# Fitting a nanobody around a loop phenylalanine

A phenylalanine on a loop of the target, with binder side chains gathered around its ring, gives us our landmark. It belongs to the host cell division inhibitor Icd-like protein from Pantoea, and the binder was a 118-residue nanobody.

The target sequence, possibly one domain of the protein: MKIQYIATSTEGTLHIKSCVLRAFIHERVVRAALMAAPDARVTHTGTFVIHTRISGDPAQILAATRAARREEEE

The starting nanobody: QVKLEESGGGLVQAGGSLRLSCAASGRTDSLDLMGWFRQTPGKERELVAAIELSSGPPHYADSVKGRFTISRDNAKSTVYLQMNSLKPEDTAVYYCAALDFHDYATYWGPGTQVTVSS

This is the structural model for those sequences.
Amino acid sequence: MKIQYIATSTEGTLHIKSCVLRAFIHERVVRAALMAAPDARVTHTGTFVIHTRISGDPAQILAATRAARREEEE
Amino acid sequence: QVKLEESGGGLVQAGGSLRLSCAASGRTDSLDLMGWFRQTPGKERELVAAIELSSGPPHYADSVKGRFTISRDNAKSTVYLQMNSLKPEDTAVYYCAALDFHDYATYWGPGTQVTVSS
């Protein structure tokens, strides 16, 4: 799983990428991130790689990134 | 860059067998996962089978479990799909896919047609 945080002054984006064989863990990590960023926008793309993009307020997306990384370590 | 090329597709009667091959060339030492997808007209690609190139058990879609076997030859940078007990429902274009876990870059082959006649 790859977790990346990218931000401008006005928007943060959290990228979560997993291989297709890790869909269950990917969904758990995404859920943890979204709980920390209730106003975020979410998109899911890909077939072999599941790519979730979570974007919104930089402070919320930073909190979501920390939640995602904590959940990945479980 | 990685290039994938499928071979072994064709026409076979129901109950028959085919063996697909996917040869990877280029920067193949960075690849972590290879697999097979299939697509019928008007439907999305579906995962058929996948295998990690370092270790771990193969994974199969429920619709092919017990009939299809994925294997690898790391020295040749090649994966195989042995397809037994073929059904007309297995008719599709079969695509090889490869992935590295560093940047999650995905590579696809051009596809090979498999047609199972009744």

Every interface here came from a model, and every effect on binding was computed from those structures rather than measured. Numbering runs sequentially along each chain and follows no antibody scheme.

That phenylalanine, target F48, initially touched binder L33 in CDR1, framework F37 and W108, and A97, L99 and T106 in CDR3. The binder's CDR2 met target L21 and R22. Each design was built on the best so far, the incumbent, and its replacements were kept only if it came out ahead. All replacements were in the binder.

## L99I+Y104W+T106E

We begin in CDR3. L99 lay against target C19, F48 and V49, and T106 against target F48. Y104 touched target M1, K2, K17, S18, C19 and V49, hydrogen bonding to the M1 backbone. Introducing L99I+Y104W+T106E was predicted to raise binding, and this design became the incumbent.

I99 and W104 kept their predecessors' packing partners, though the M1 hydrogen bond disappeared. In the framework, W108 reached target T47 and L47 left target V20. E106 now hydrogen bonded to the backbone of target F48 and V49. A carboxylate suits exposed backbone amides, making this a plausible source of the gain, although three replacements arrived together.

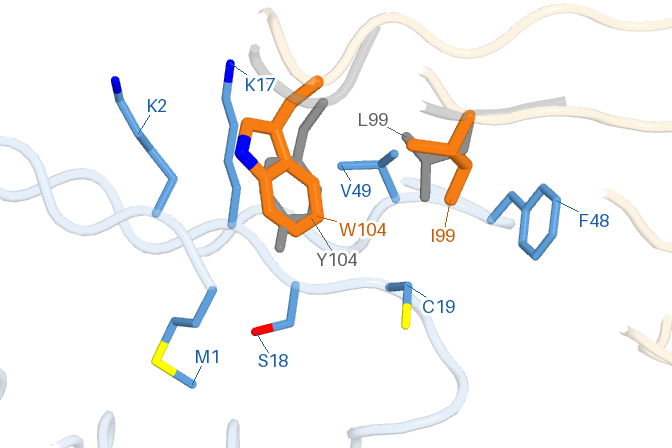
Y104W and L99I beside target M1, K17, C19 and F48, with old side chains gray, new ones orange and target residues blue. The close-ups each come from a single predicted structure, whose polar contacts are dashed; the discussion ignores those that don't recur across predictions.

## G35E+I99L

G35, in CDR1, grazed target F48, while I99 contacted target C19, F48 and V49. For the G35E+I99L variant, binding was expected to be much weaker than the incumbent's. No reliable arrangement of the complex emerged. Leucine had already fitted at 99, so suspicion fell on the glutamate, which probably forced bulk and charge against the ring.

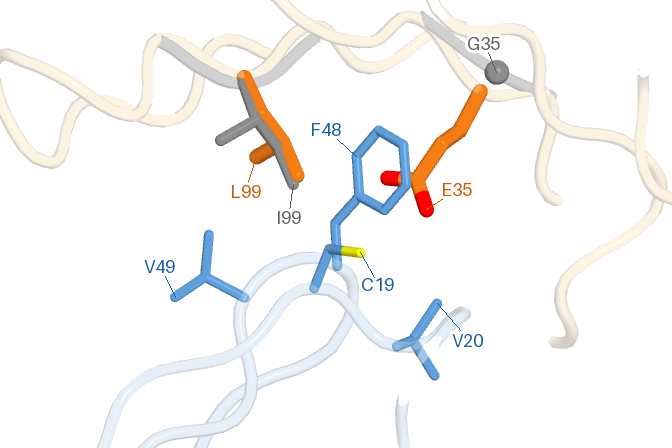
I99L and G35E laid onto the earlier pose, near target C19, V20, F48 and V49.

## L31D+A105L

Neither L31 in CDR1 nor A105 in CDR3 had a lasting contact with the target. Compared with the incumbent, the binder carrying L31D+A105L showed a predicted gain in affinity, and it took over.

D31 still had no partner, and L105 only brushed target V49. E106 added a backbone hydrogen bond to target T47 and packing against target F48, while A50 loosened from target L21 and W104 from target C19 and V49. These mixed shifts did not clearly explain the gain.

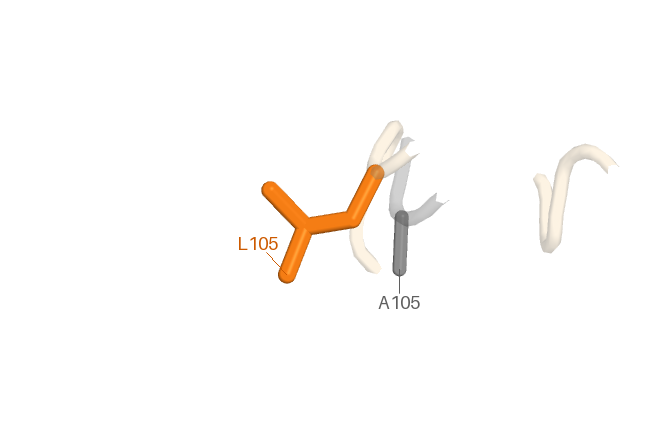
A105L, with no target residue near enough to be drawn.

## I99E+W104Y

I99 sat against target C19, F48 and V49, and W104 against target M1, K2, K17 and S18. When I99E+W104Y was introduced into the incumbent, modelled binding was greatly weakened. Y104 kept those neighbors, added target V49 and recovered the M1 hydrogen bond, but E99 lost target C19. Placing a charge in this nonpolar patch was the likelier cost.

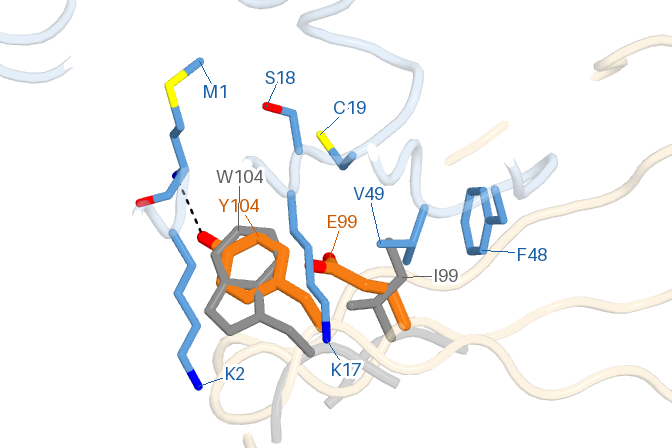
W104Y and I99E among target M1, K17, C19, F48 and V49.

## A97K+E106L

A97 touched target F48. E106 hydrogen bonded to the backbone of target T47 and V49 and leaned on target F48 and V49. A97K+E106L, applied to this binder, was predicted to yield a far looser binder. The complex could not be placed with confidence. Leucine's side chain cannot hydrogen bond, and lysine probably overfilled the space beside the ring.

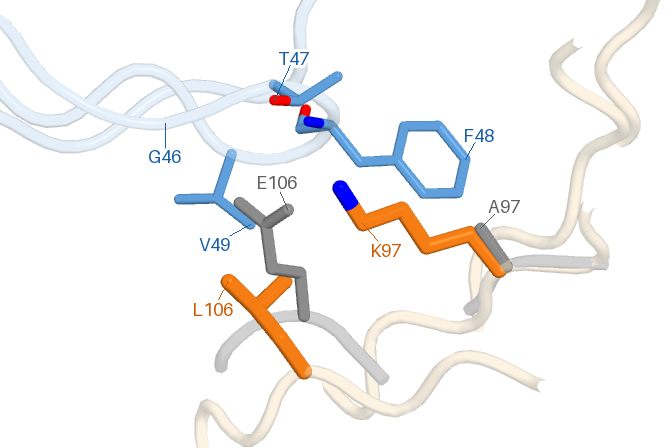
E106L and A97K laid onto the earlier pose, beside target G46, T47, F48 and V49.

## I99L+W104Y+E106T

Here three starting residues returned. I99 had covered target C19, F48 and V49, W104 target M1, K2, K17 and S18, and E106 had held the target backbone. Introducing I99L+W104Y+E106T was predicted to lower binding sharply.

L99 kept the same partners and Y104 regained its bond to target M1, but T106 merely rested on target F48, and W108 left target T47. The missing backbone hydrogen bonds from position 106 seemed the best explanation.

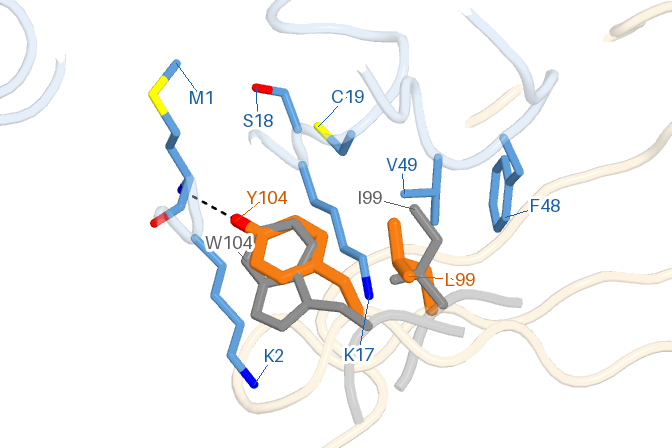
W104Y and I99L with target M1, K17, C19, F48 and V49.

## A97V+E106A

A97 offered target F48 a methyl group, while E106 gripped the backbone on either side of that residue. For the A97V+E106A variant, binding was expected to be far weaker than the incumbent's. V97 still met the ring, but A106 hardly reached target F48 and V49, and W108 lost target T47. Losing the hydrogen bonds probably mattered, though valine's bulk may have contributed.

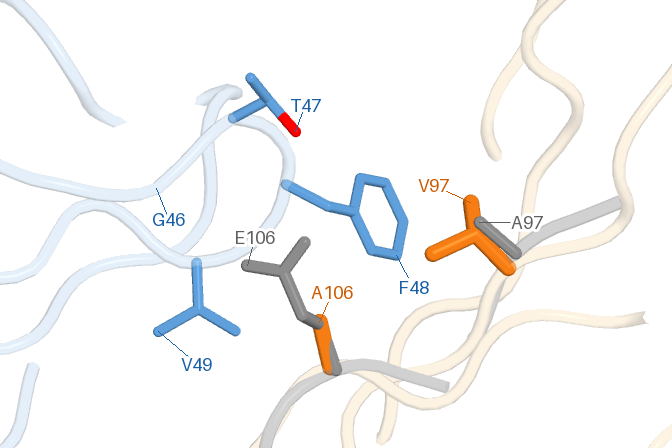
E106A and A97V beside target G46, T47, F48 and V49.

## I99A+W104Y

I99 spanned target C19, F48 and V49, while W104 lay across target M1, K2, K17 and S18. Compared with the incumbent, the binder carrying I99A+W104Y showed a large loss of computed affinity. It docked differently, with A99 skimming target C19 and L21 and Y104 finding no stable partner. Shrinking both side chains may have removed packing that set the orientation.

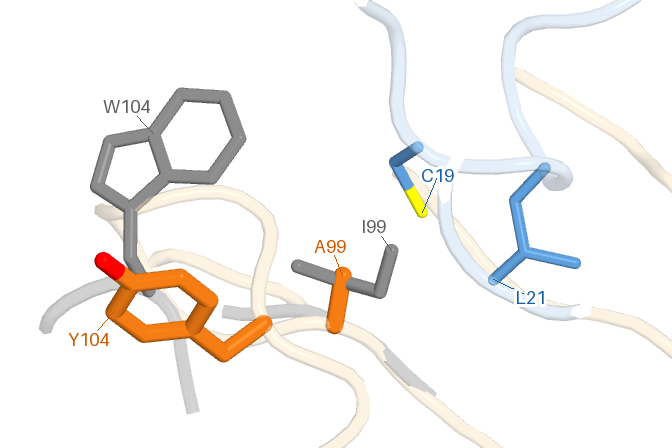
W104Y and I99A near target C19 and L21, with the old binder laid onto the new pose.

## A50L+E52L

Over in CDR2, A50 lightly touched target L21, and E52 just reached target R22. When A50L+E52L was introduced, predicted binding was weakened. L50 packed against target L21 and F48, but L52 had no steady partner, and binder L33 lost target C19 and L21. The larger residue at 50 may have displaced L33, and leucine at 52 offered the arginine no complementary charge.

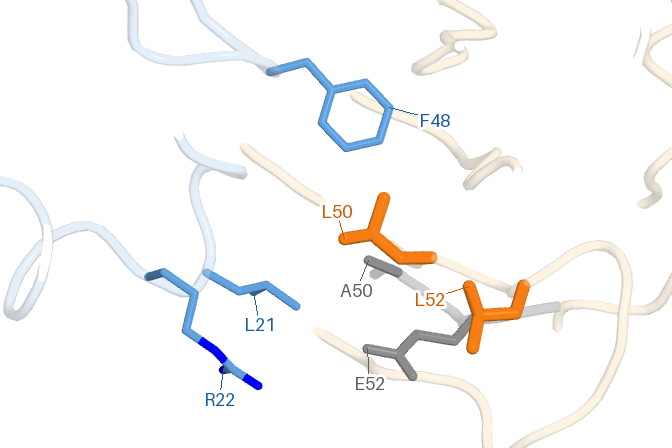
A50L and E52L with target L21, R22 and F48.

## M34L+A97F

M34, in CDR1, made marginal contact with target F48, and A97 sat directly against it. M34L+A97F yielded a much looser binder in the prediction. L34 made no lasting contact. F97 touched the ring, but binder L33 lost it, and both F37 and W108 lost target T47. Although binder F101 picked up target C19, the added phenyl group probably wedged the framework away.

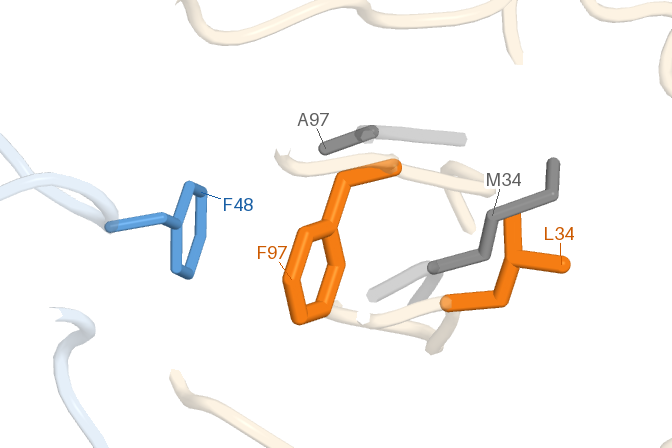
A97F and M34L around target F48.

## G35Y+L105F

G35 lay just within reach of target F48, and L105 of target V49. Introducing G35Y+L105F was predicted to lower binding severely. With no trustworthy pose, there were no new contacts to read. As with glutamate earlier, a side chain at 35 may have taken space that the target's ring needed.

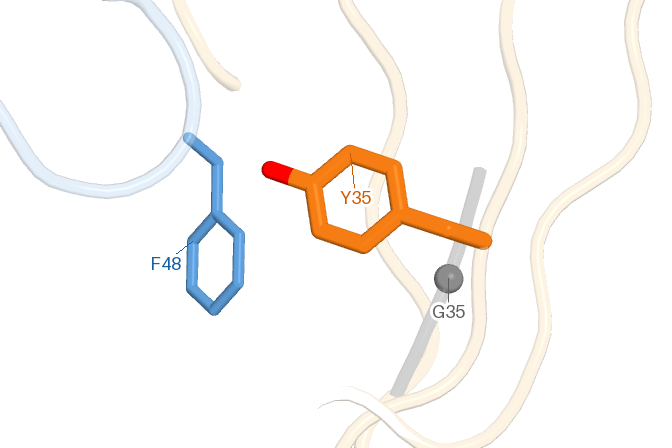
G35Y next to target F48.

## M34Y+E52D+I99L

M34 grazed target F48, E52 grazed target R22, and I99 pressed against target C19, F48 and V49. For the M34Y+E52D+I99L variant, binding was expected to be weaker than the incumbent's. Y34 and L99 reproduced the old contacts, while D52 fell short of the arginine. The shorter acid or leucine's different shape might have been responsible, but the contacts settled little.

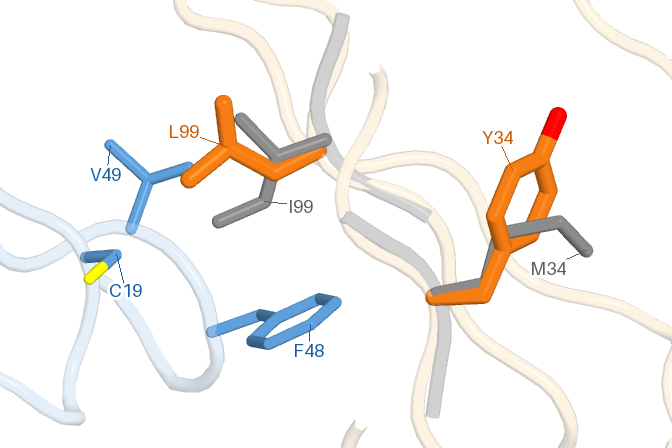
I99L and M34Y with target C19, F48 and V49.

## L33D+L105E

L33 packed against target C19, L21 and F48, whereas L105 only brushed target V49. Compared with the incumbent, the binder carrying L33D+L105E showed a gain in predicted affinity, and it became the new incumbent.

D33 kept only faint contact with target C19 and F48, and E106 stopped packing on the ring. However, E105 formed a salt bridge with target K17, W104 gained a backbone hydrogen bond to that lysine, and E52 settled against target L21. The new charge pair plausibly outweighed the lost packing, though neither replacement was tested alone.

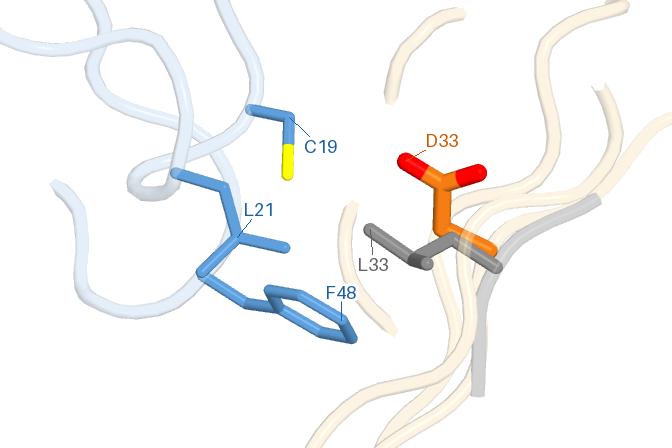
L33D beside target C19, L21 and F48.

## E52D+E106K

E52 now touched target L21 and paired with target R22, while E106 hydrogen bonded to the backbone of target T47, F48 and V49. When E52D+E106K was introduced, computed binding was drastically weakened.

D52 preserved both contacts, but K106 retained only packing against target V49. Binder F37 lost target T47, H59 lost target L21, and W104 lost its hydrogen bond. Lysine's charged amine cannot accept hydrogen bonds from backbone amides, which pointed to position 106.

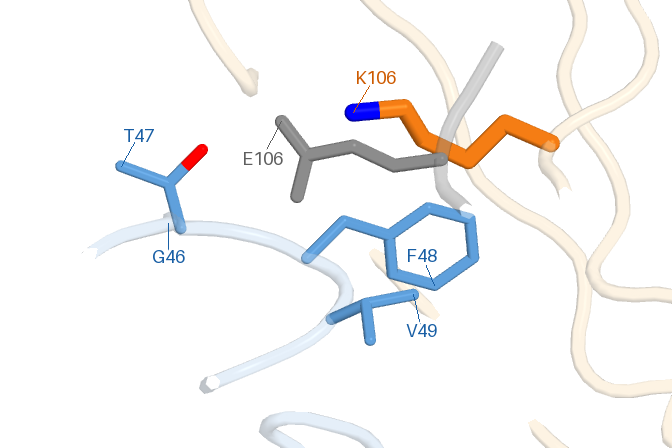
E106K beside target G46, T47, F48 and V49.

## M34A+A98I+W104Y

M34 and the CDR3 residue A98 scarcely touched target F48. W104 covered target M1, K2, K17 and S18, with its backbone hydrogen bond to K17. M34A+A98I+W104Y was predicted to yield a looser binder.

A34 and I98 remained marginal. Y104 bonded to the target M1 backbone but gave up target S18 and the K17 hydrogen bond, which binder D103 now supplied. Tryptophan's broader ring may simply have covered this surface better.

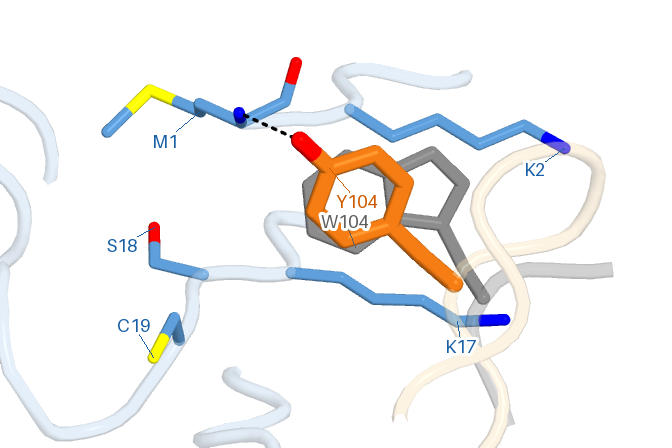
W104Y with target M1, K2, K17, S18 and C19.

## W104Y+E106S

W104 again started on target M1, K2, K17 and S18, and E106 on the target backbone from T47 to V49. Introducing W104Y+E106S was predicted to lower binding steeply. Y104 kept the packing and traded a hydrogen bond with target K17 for one with target M1. S106 touched target V49 without bonding to the backbone, suggesting that serine was too short to stand in for glutamate.

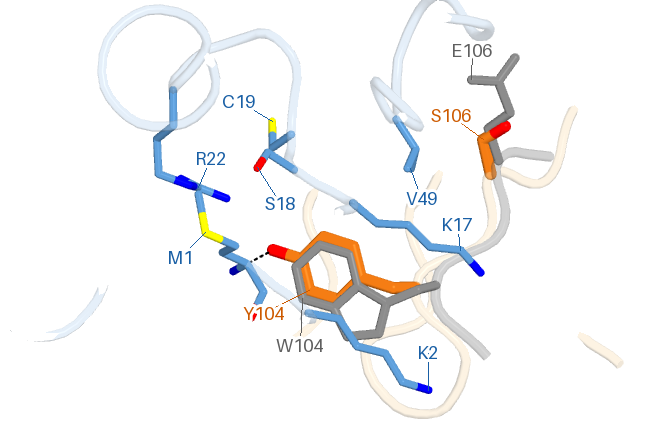
W104Y and E106S among target M1, K2, K17, S18 and V49.

## I99G+W104Y

I99 rested on target C19, F48 and V49, and W104 on target M1, K2, K17 and S18. For the I99G+W104Y variant, binding was expected to be weaker than the incumbent's.

G99 hardly met target F48 and V49, and Y104 lost target S18 and the K17 hydrogen bond. Binder D33 closed onto target C19 and F48, and D103 bonded to target K17. That compensation, in a different incumbent, might explain why glycine cost less than alanine had.

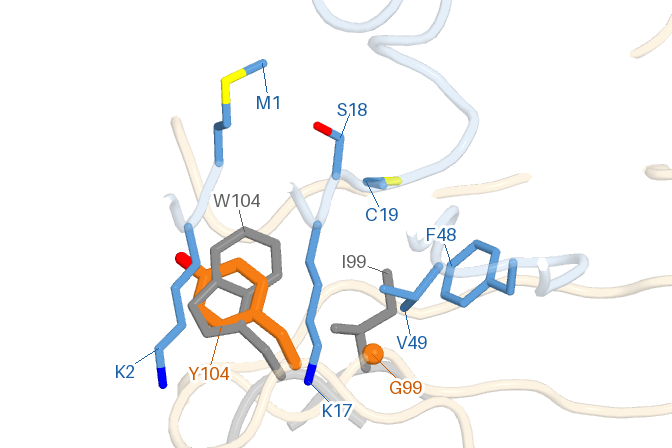
W104Y and I99G with target M1, K17, C19, F48 and V49.

## G35D+A97L

Both positions bordered target F48, G35 faintly and A97 closely. Compared with the incumbent, the binder carrying G35D+A97L showed a heavy loss of predicted affinity. No dependable pose was found. Crowding around the ring was the likely cause, consistent with every other enlargement at these positions.

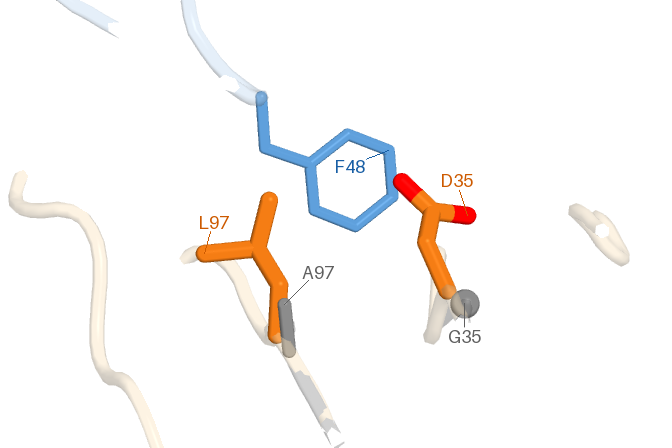
A97L and G35D laid onto the earlier pose, around target F48.

## What this target wanted from a binder

The best design was the one produced by L33D+L105E. It carried L31D+L33D+L99I+Y104W+A105E+T106E relative to the start, had a confidently modelled interface, and was predicted to bind far better.

Its sequence: QVKLEESGGGLVQAGGSLRLSCAASGRTDSDDDMGWFRQTPGKERELVAAIELSSGPPHYADSVKGRFTISRDNAKSTVYLQMNSLKPEDTAVYYCAAIDFHDWEEYWGPGTQVTVSS

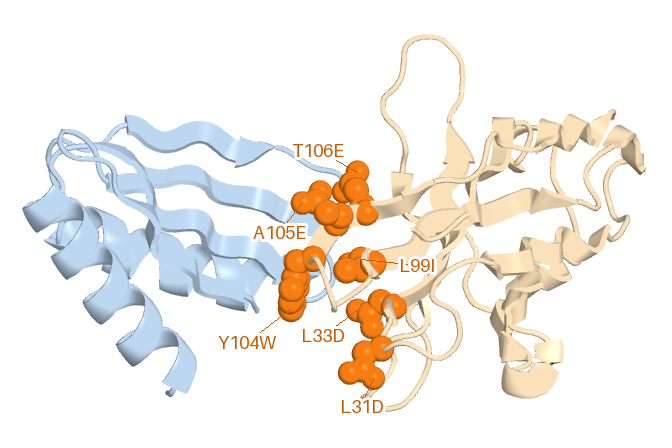
The whole final complex, with the target pale blue, the binder pale orange and side chains that differ from the start as orange spheres.

The predictions favored leaving room for target F48, with glycine at binder position 35 and alanine at 97, and nonpolar walls from F37, A50 and I99. They also favored glutamate at 106, long enough to hydrogen bond with the target backbone from T47 to V49. Every design that replaced it fell far behind.

Around that center, the preferred binder laid tryptophan 104 across target M1, K2, K17 and S18, and offered glutamates at 105 and 52 to target K17 and R22. Binder H59 and W108 added packing against target L21 and T47, respectively.

Because replacements always came in groups, each of these preferences remains an inference. Taken together, the predictions argued against enlarging 35 or 97, against shrinking or charging 99, and against giving up either the tryptophan at 104 or the glutamate at 106.